The target is the dinitrogenase iron-molybdenum cofactor biosynthesis protein from Syntrophomonadaceae.

Target sequence: MKVAMSVEQDSDNARVDERFGRCRYFAVVDTDTKSVTFVANDASESSGAGVKAARALLKQGIDAVIVGNIGPKAFEVLARAGIPVYGGLTGTIQESLELFIQGKLGKMDMPNN

Starting binder: DEEEEAAMIFYDAFYIFRTIYKATRDPEAAERLYRIMYREMRPFAEAYGFEEELDALFRRLRR

Folding the sequences together gives this model.
Amino acid sequence: MKVAMSVEQDSDNARVDERFGRCRYFAVVDTDTKSVTFVANDASESSGAGVKAARALLKQGIDAVIVGNIGPKAFEVLARAGIPVYGGLTGTIQESLELFIQGKLGKMDMPNN
Amino acid sequence: DEEEEAAMIFYDAFYIFRTIYKATRDPEAAERLYRIMYREMRPFAEAYGFEEELDALFRRLRR
């Protein structure tokens, strides 16, 4: 499955970024192969950044998103698309991925920003 | 914002179709619904620039 996370840079060792719509990059991780693809968040400083970020991720064919903070409209886009959103993004890509695989991150029923 | 409003409409429409699709148990009926849903959403996607999302969403829905 493909899992997206907001990150500070386009490196496998990147720290995660708590800001869903304002991060510089997203990491899209294939949990089967462990490969990581980075997507620049070109709209990070524009109006409607959260919705634009969610749309960009949906184009990647993601299966889930791990967030720190996500606003109501971005959350709604992902929820309407049938994409579960998990809270508790922390540390590095690998640290958050491990928590997700272990089932230790909570699925969100509402936005937190 | 017109892009934001169009996006909410697009994703609400997709949500409705997804719900019906997932509730359809007959494989042949589900396939007919899938094709109809794609056809009916395509003009809106083309008019408002949601083609890539439409294709990605429908590809995922079939998995």

All structures and effects described here are predictions from a structural model, and none has been verified by experiment.

With E3A and F14M, the binder is predicted to bind the target far less readily. In the parent, Glu3 on the first helix lies against target Lys52 and forms a salt bridge with Arg55, while Phe14 touches target Ala81. Alanine cannot make that bridge, and methionine replaces a rigid ring with a flexible chain. The mutant has no reliable placement on the target, and either mutation could be responsible.

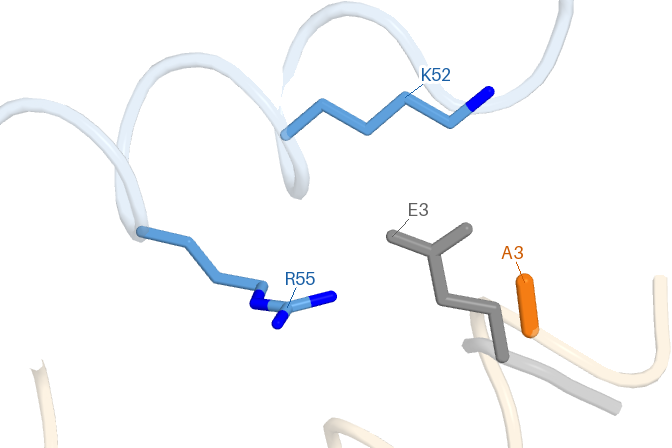
E3A near target Lys52 and Arg55, with the old side chain gray, the new one orange and target residues blue. Dashes in these pictures mark polar contacts in a single prediction; some don't hold up in repeat predictions, and the text doesn't count them.

For the R60E mutant, we'd expect binding to be much weaker than the parent's. Arg60, on the binder's third helix, hydrogen-bonds to the backbone of target Ile62 and Gly82, pairs with Asp63 and rests on Ile83. Glutamate would bring negative charge to a carboxylate and backbone carbonyls, which probably explains why no convincing complex emerges.

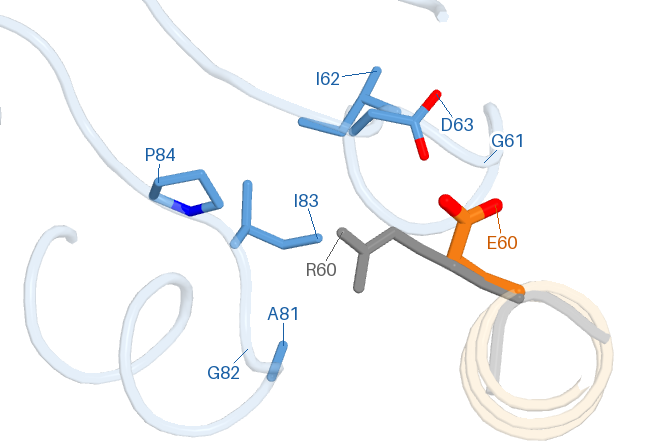
R60E overlaid on the parent's pose, near target Ile62, Asp63, Gly82 and Ile83.

E53D, also in the third helix, strengthens predicted binding. Glu53 lies along target Arg55 and Lys59 but forms a salt bridge only with the arginine. Aspartate, one methylene shorter, appears to hold its carboxylate where both can use it. Elsewhere, binder Asp1 gains a hydrogen bond to target Ser47 and Ala56 meets target Leu58, while Phe14 and Arg18 lose contacts. This mutant becomes the parent.

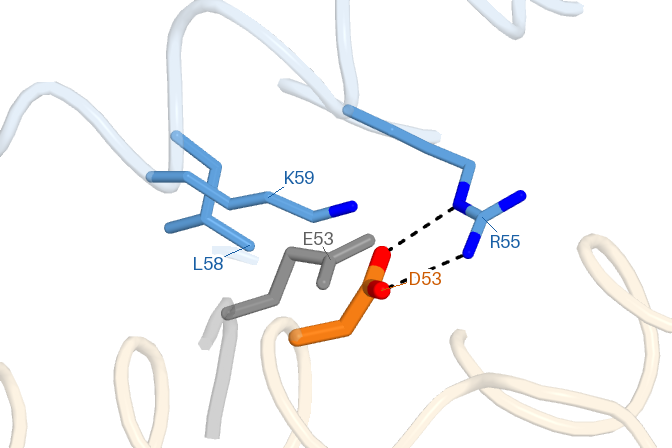
E53D beside target Arg55, Leu58 and Lys59.

As a result of F50Y and A56N, modelled affinity falls sharply. Tyr50 leans on target Arg55 just as the phenylalanine does, but Asn56 only grazes target Leu58 and Lys59, giving up alanine's close fit to the leucine. Binder Asp53 also loses its bridge to Lys59. A larger, polar residue may sit badly at 56, though the added hydroxyl at 50 could contribute too.

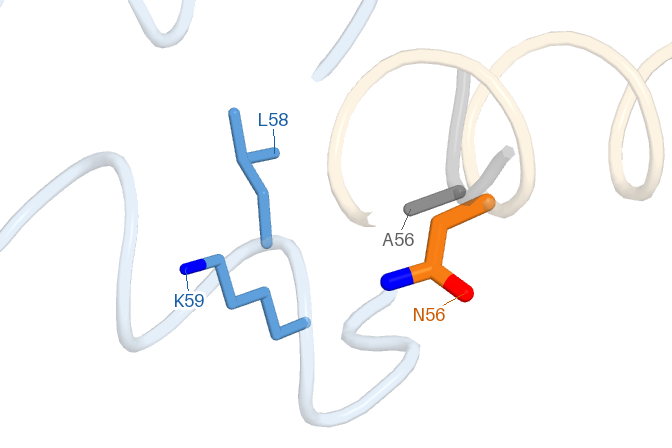
A56N beside target Leu58 and Lys59.

Y15D with F50Q greatly weakens predicted binding. On the first helix, Asp15 keeps the tyrosine's contact with target Arg80 and adds a salt bridge. Gln50, however, hardly reaches target Arg55, and the neighbouring binder Gly49 loses its backbone hydrogen bond to that arginine. Removing the ring at 50 looks the likelier cause, since an aromatic face is a good support for an arginine side chain.

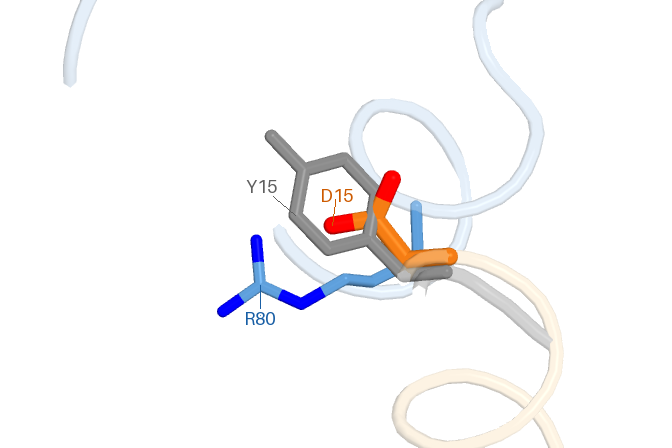
Y15D beside target Arg80.

Bearing E4D and D53N, the binder is expected to bind much less strongly. Its Glu4 normally lies against target Val51 and pairs with Lys73, and aspartate may be too short to do so. Asparagine at 53 keeps the shape but not the charge that attracts target Arg55 and Lys59. The model cannot settle on a bound arrangement, so the two effects remain unresolved.

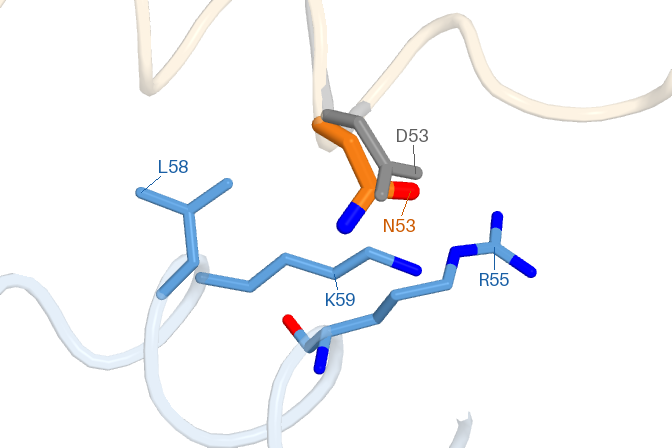
D53N overlaid on the parent's pose, near target Arg55, Leu58 and Lys59.

Given D12A and Y15D, the binder is predicted to bind more readily. Ala12 gives up a salt bridge to target Arg80, Asp15 makes one in its place, and binder Arg18 gains a hydrogen bond to the Arg80 backbone. The acid has effectively moved one helical turn along. Asp12 was near target Glu76 in the starting design, so the move may also ease repulsion. Neither mutation can be credited alone, but Asp15 is evidently acceptable with Phe50 intact and Asp12 gone. Both are carried into the new parent.

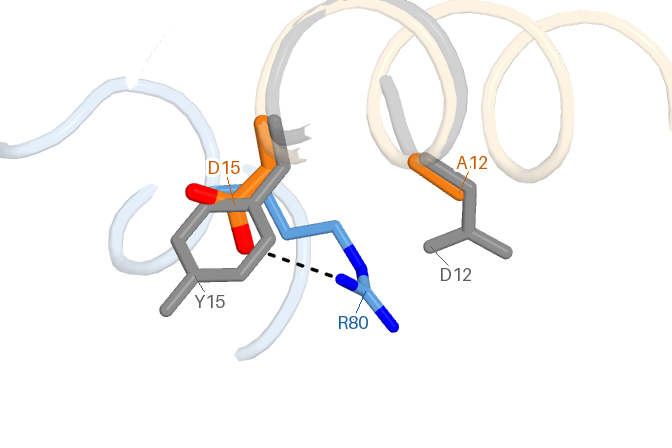
D12A and Y15D around target Arg80.

For the A56D mutant, we'd expect weaker binding than the parent's. Although target Lys59 is close, the aspartate makes no bridge to it and loses alanine's contact with Leu58. Binder Asp53 lets go of Lys59, and binder Arg60 of target Asp63. The resemblance to the Asn56 mutant suggests that this spot needs something small and nonpolar.

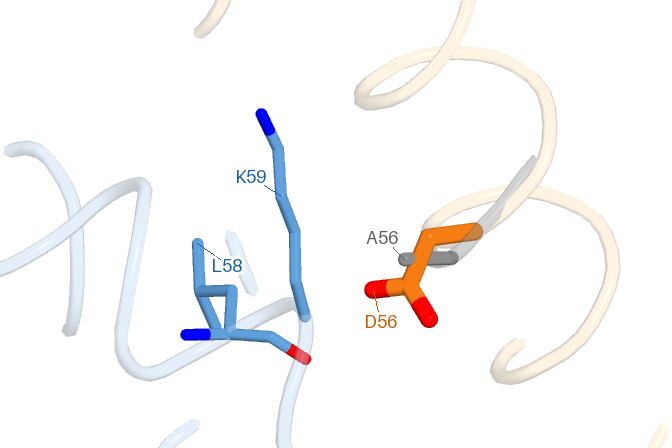
A56D beside target Leu58 and Lys59.

D15W and R63Y in the binder weaken predicted binding. Tryptophan still lies against target Arg80 but cannot form the salt bridge, and binder Arg18 loses its backbone hydrogen bond there. At the binder's C-terminus, Tyr63 makes no lasting contact, whereas the arginine pairs with target Asp63. Either lost charge pair could account for the drop.

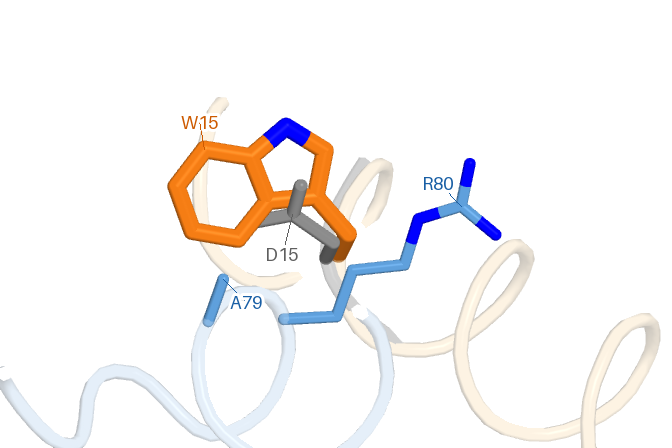
D15W beside target Ala79 and Arg80.

After Y11F, modelled affinity holds about level. Tyr11, on the binder's first helix, sits among target Arg55, Leu58, Val77 and Arg80, and phenylalanine touches the same residues. The ring seems to do the work, with little help from the hydroxyl. The parent keeps its tyrosine.

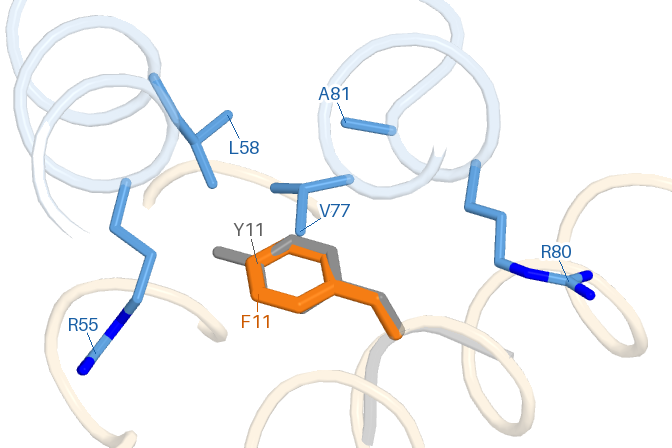
Y11F among target Arg55, Leu58, Val77, Arg80 and Ala81.

L57A has little effect on predicted binding. Leu57, in the binder's third helix, touches target Leu58 and Ala81, and alanine stays in touch with neither. Binder Tyr11, Arg18 and Ala56 lose contacts as well, so the contacts alone don't explain the tolerance. Leucine is retained.

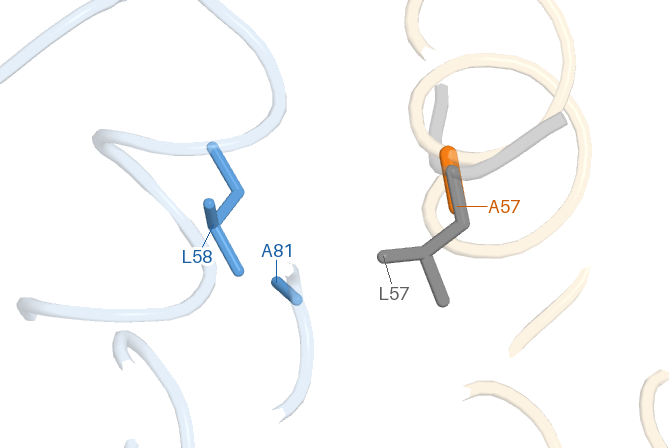
L57A near target Leu58 and Ala81.

Bearing M8L, the binder is expected to bind with essentially unchanged strength. Met8 on the first helix rests against target Lys73 and Glu76, and leucine does likewise, presumably because either can cover the aliphatic parts of those side chains. A new hydrogen bond from binder Arg63 to the backbone of target Gly61 brings no clear advantage, and the parent stands.

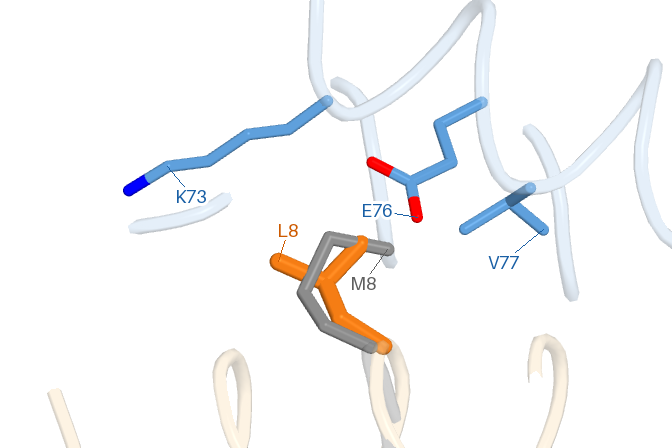
M8L beside target Lys73, Glu76 and Val77.

With D15K, the binder is predicted to bind less readily. Lysine still contacts target Arg80, but puts like charges together where there was a salt bridge. Binder Arg18 again loses its hydrogen bond to the Arg80 backbone. As a single mutation, this supports the idea that the charge at 15 matters.

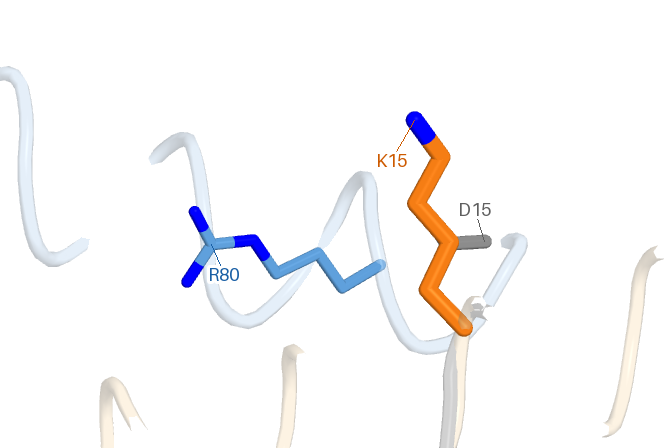
D15K beside target Arg80.

For the E4A and R18Y mutant, we'd expect binding to be weaker than the parent's. Ala4 largely withdraws from target Gly48, Val51 and Lys73, surrendering the salt bridge to the lysine. Tyr18 reproduces neither the arginine's hydrogen bond to the target Arg80 backbone nor its contact with Gly82. Both ends of the first helix lose their hold, and we cannot say which costs more.

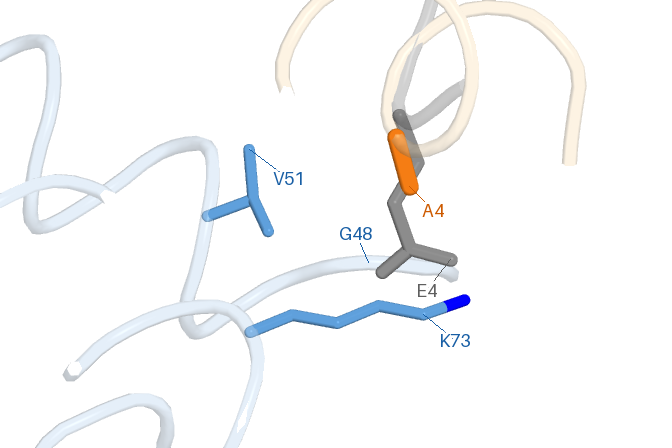
E4A beside target Gly48, Val51 and Lys73.

D15Y and D53E in the binder weaken predicted binding severely. Both restore starting residues: Tyr15 touches target Arg80 without a salt bridge, and Glu53 bridges to target Arg55 but no longer to Lys59. Because position 12 is still alanine, Arg80 now has no acidic partner at all, which may deepen the loss. Binder Asp1 and Met8 also slip from their contacts.

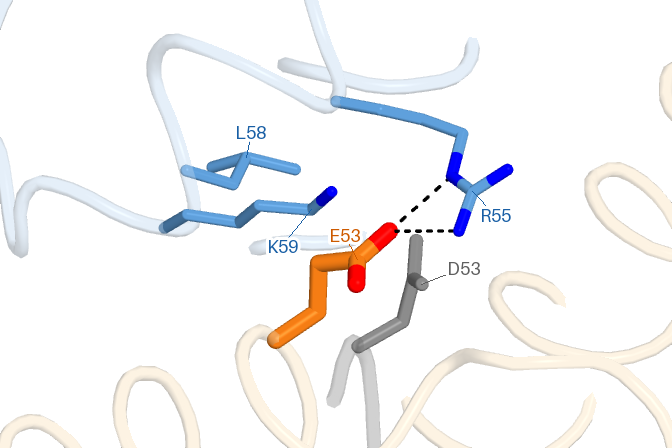
D53E beside target Arg55, Leu58 and Lys59.

As a result of R60E and R63L, modelled affinity drops steeply, and no dependable complex is found. In the parent, both arginines pair with target Asp63, and Arg60 also hydrogen-bonds to the target backbone at Ile62, Asp63, Ala81 and Gly82. Neither replacement can do this. R60E was similarly damaging by itself, so we learn little about Leu63.

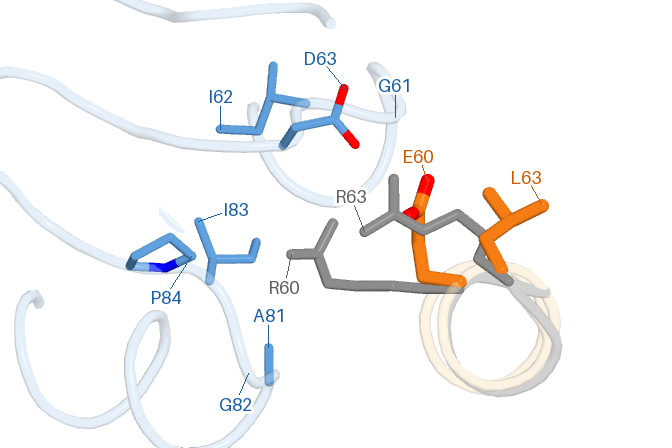
R60E and R63L overlaid on the parent's pose, near target Ile62, Asp63, Ala81 and Gly82.

A7K with D53E greatly weakens predicted binding. Binder Ala7 only brushes target Val51, and a lysine there would add bulk and positive charge near an already basic surface. Glu53 brings back the longer acid that earlier failed to bridge to target Lys59. Both may contribute, but the mutant's position is too uncertain to tell.

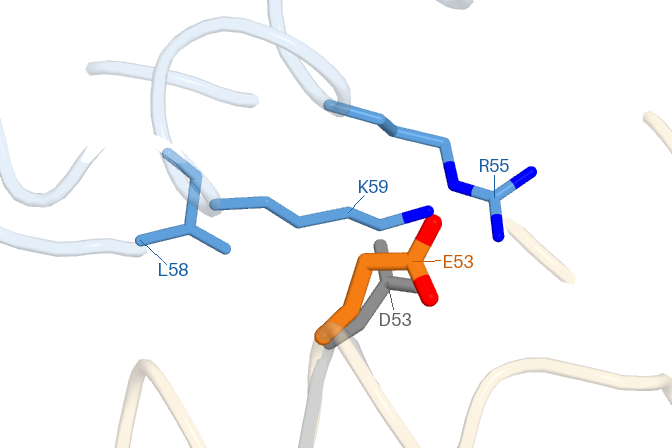
D53E overlaid on the parent's pose, near target Arg55, Leu58 and Lys59.

Bearing Y11I and F50D, the binder is expected to bind far less strongly. Ile11 contacts target Val77, Arg80 and Ala81 but no longer reaches Arg55 or Leu58. Asp50 leaves Arg55 for a salt bridge with target Lys59, and binder Gly49 loses its hydrogen bond, as it did with Gln50. The new charge pair seems a poor exchange for the aromatic rings around Arg55.

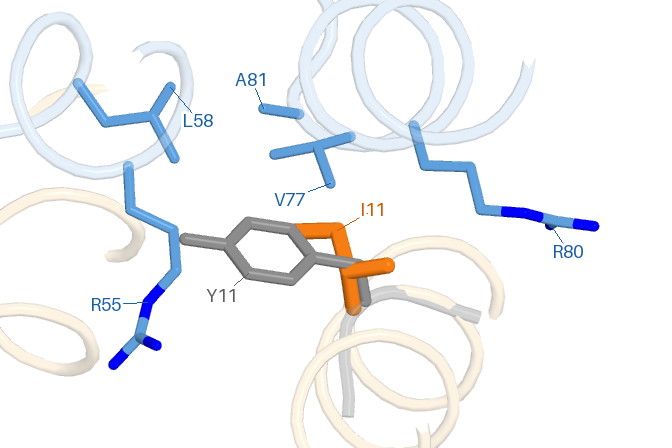
Y11I among target Arg55, Leu58, Val77, Arg80 and Ala81.

The best design carries D12A, Y15D and E53D. Its interface is modelled with confidence, and it is predicted to bind far better than the starting binder.

Final binder: DEEEEAAMIFYAAFDIFRTIYKATRDPEAAERLYRIMYREMRPFAEAYGFEEDLDALFRRLRR

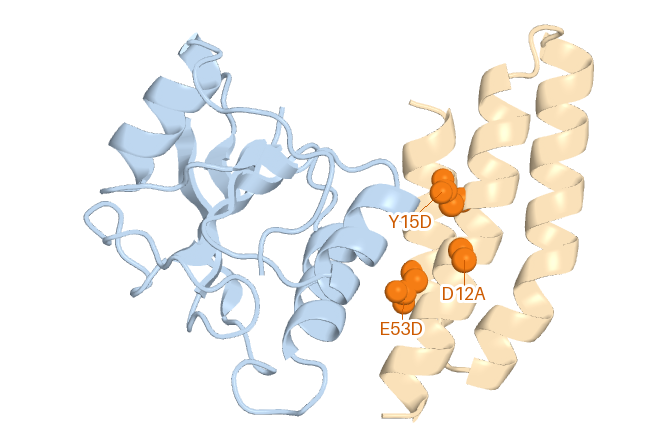
The final complex, with the target pale blue, the binder pale orange and the side chains that differ from the start as orange spheres.

For this target, the predictions favor well-placed acids facing its basic helices. On the binder, that means aspartate rather than glutamate at 53, serving target Arg55 and Lys59, and aspartate at 15, alongside Ala12, serving target Arg80. Binder Glu3 and Glu4 pair with target Arg55 and Lys73 and look worth keeping, though they were only changed along with other residues. Near the target's Asp63 and exposed loop backbone, the preference reverses: binder Arg60 has the clearest support, with Arg18 and Arg63 probably helping.

Between these charges, the predictions favor tyrosine or phenylalanine at binder position 11, phenylalanine at 50 against target Arg55, and a small alanine at 56 against target Leu58. Position 8 accepts methionine or leucine, and 57 tolerates trimming to alanine. They argue against an acid at 56 or 60, a lysine at 15 and, less certainly, a lysine at 7 or trading the ring at 50 for a polar side chain, even one that makes a new salt bridge.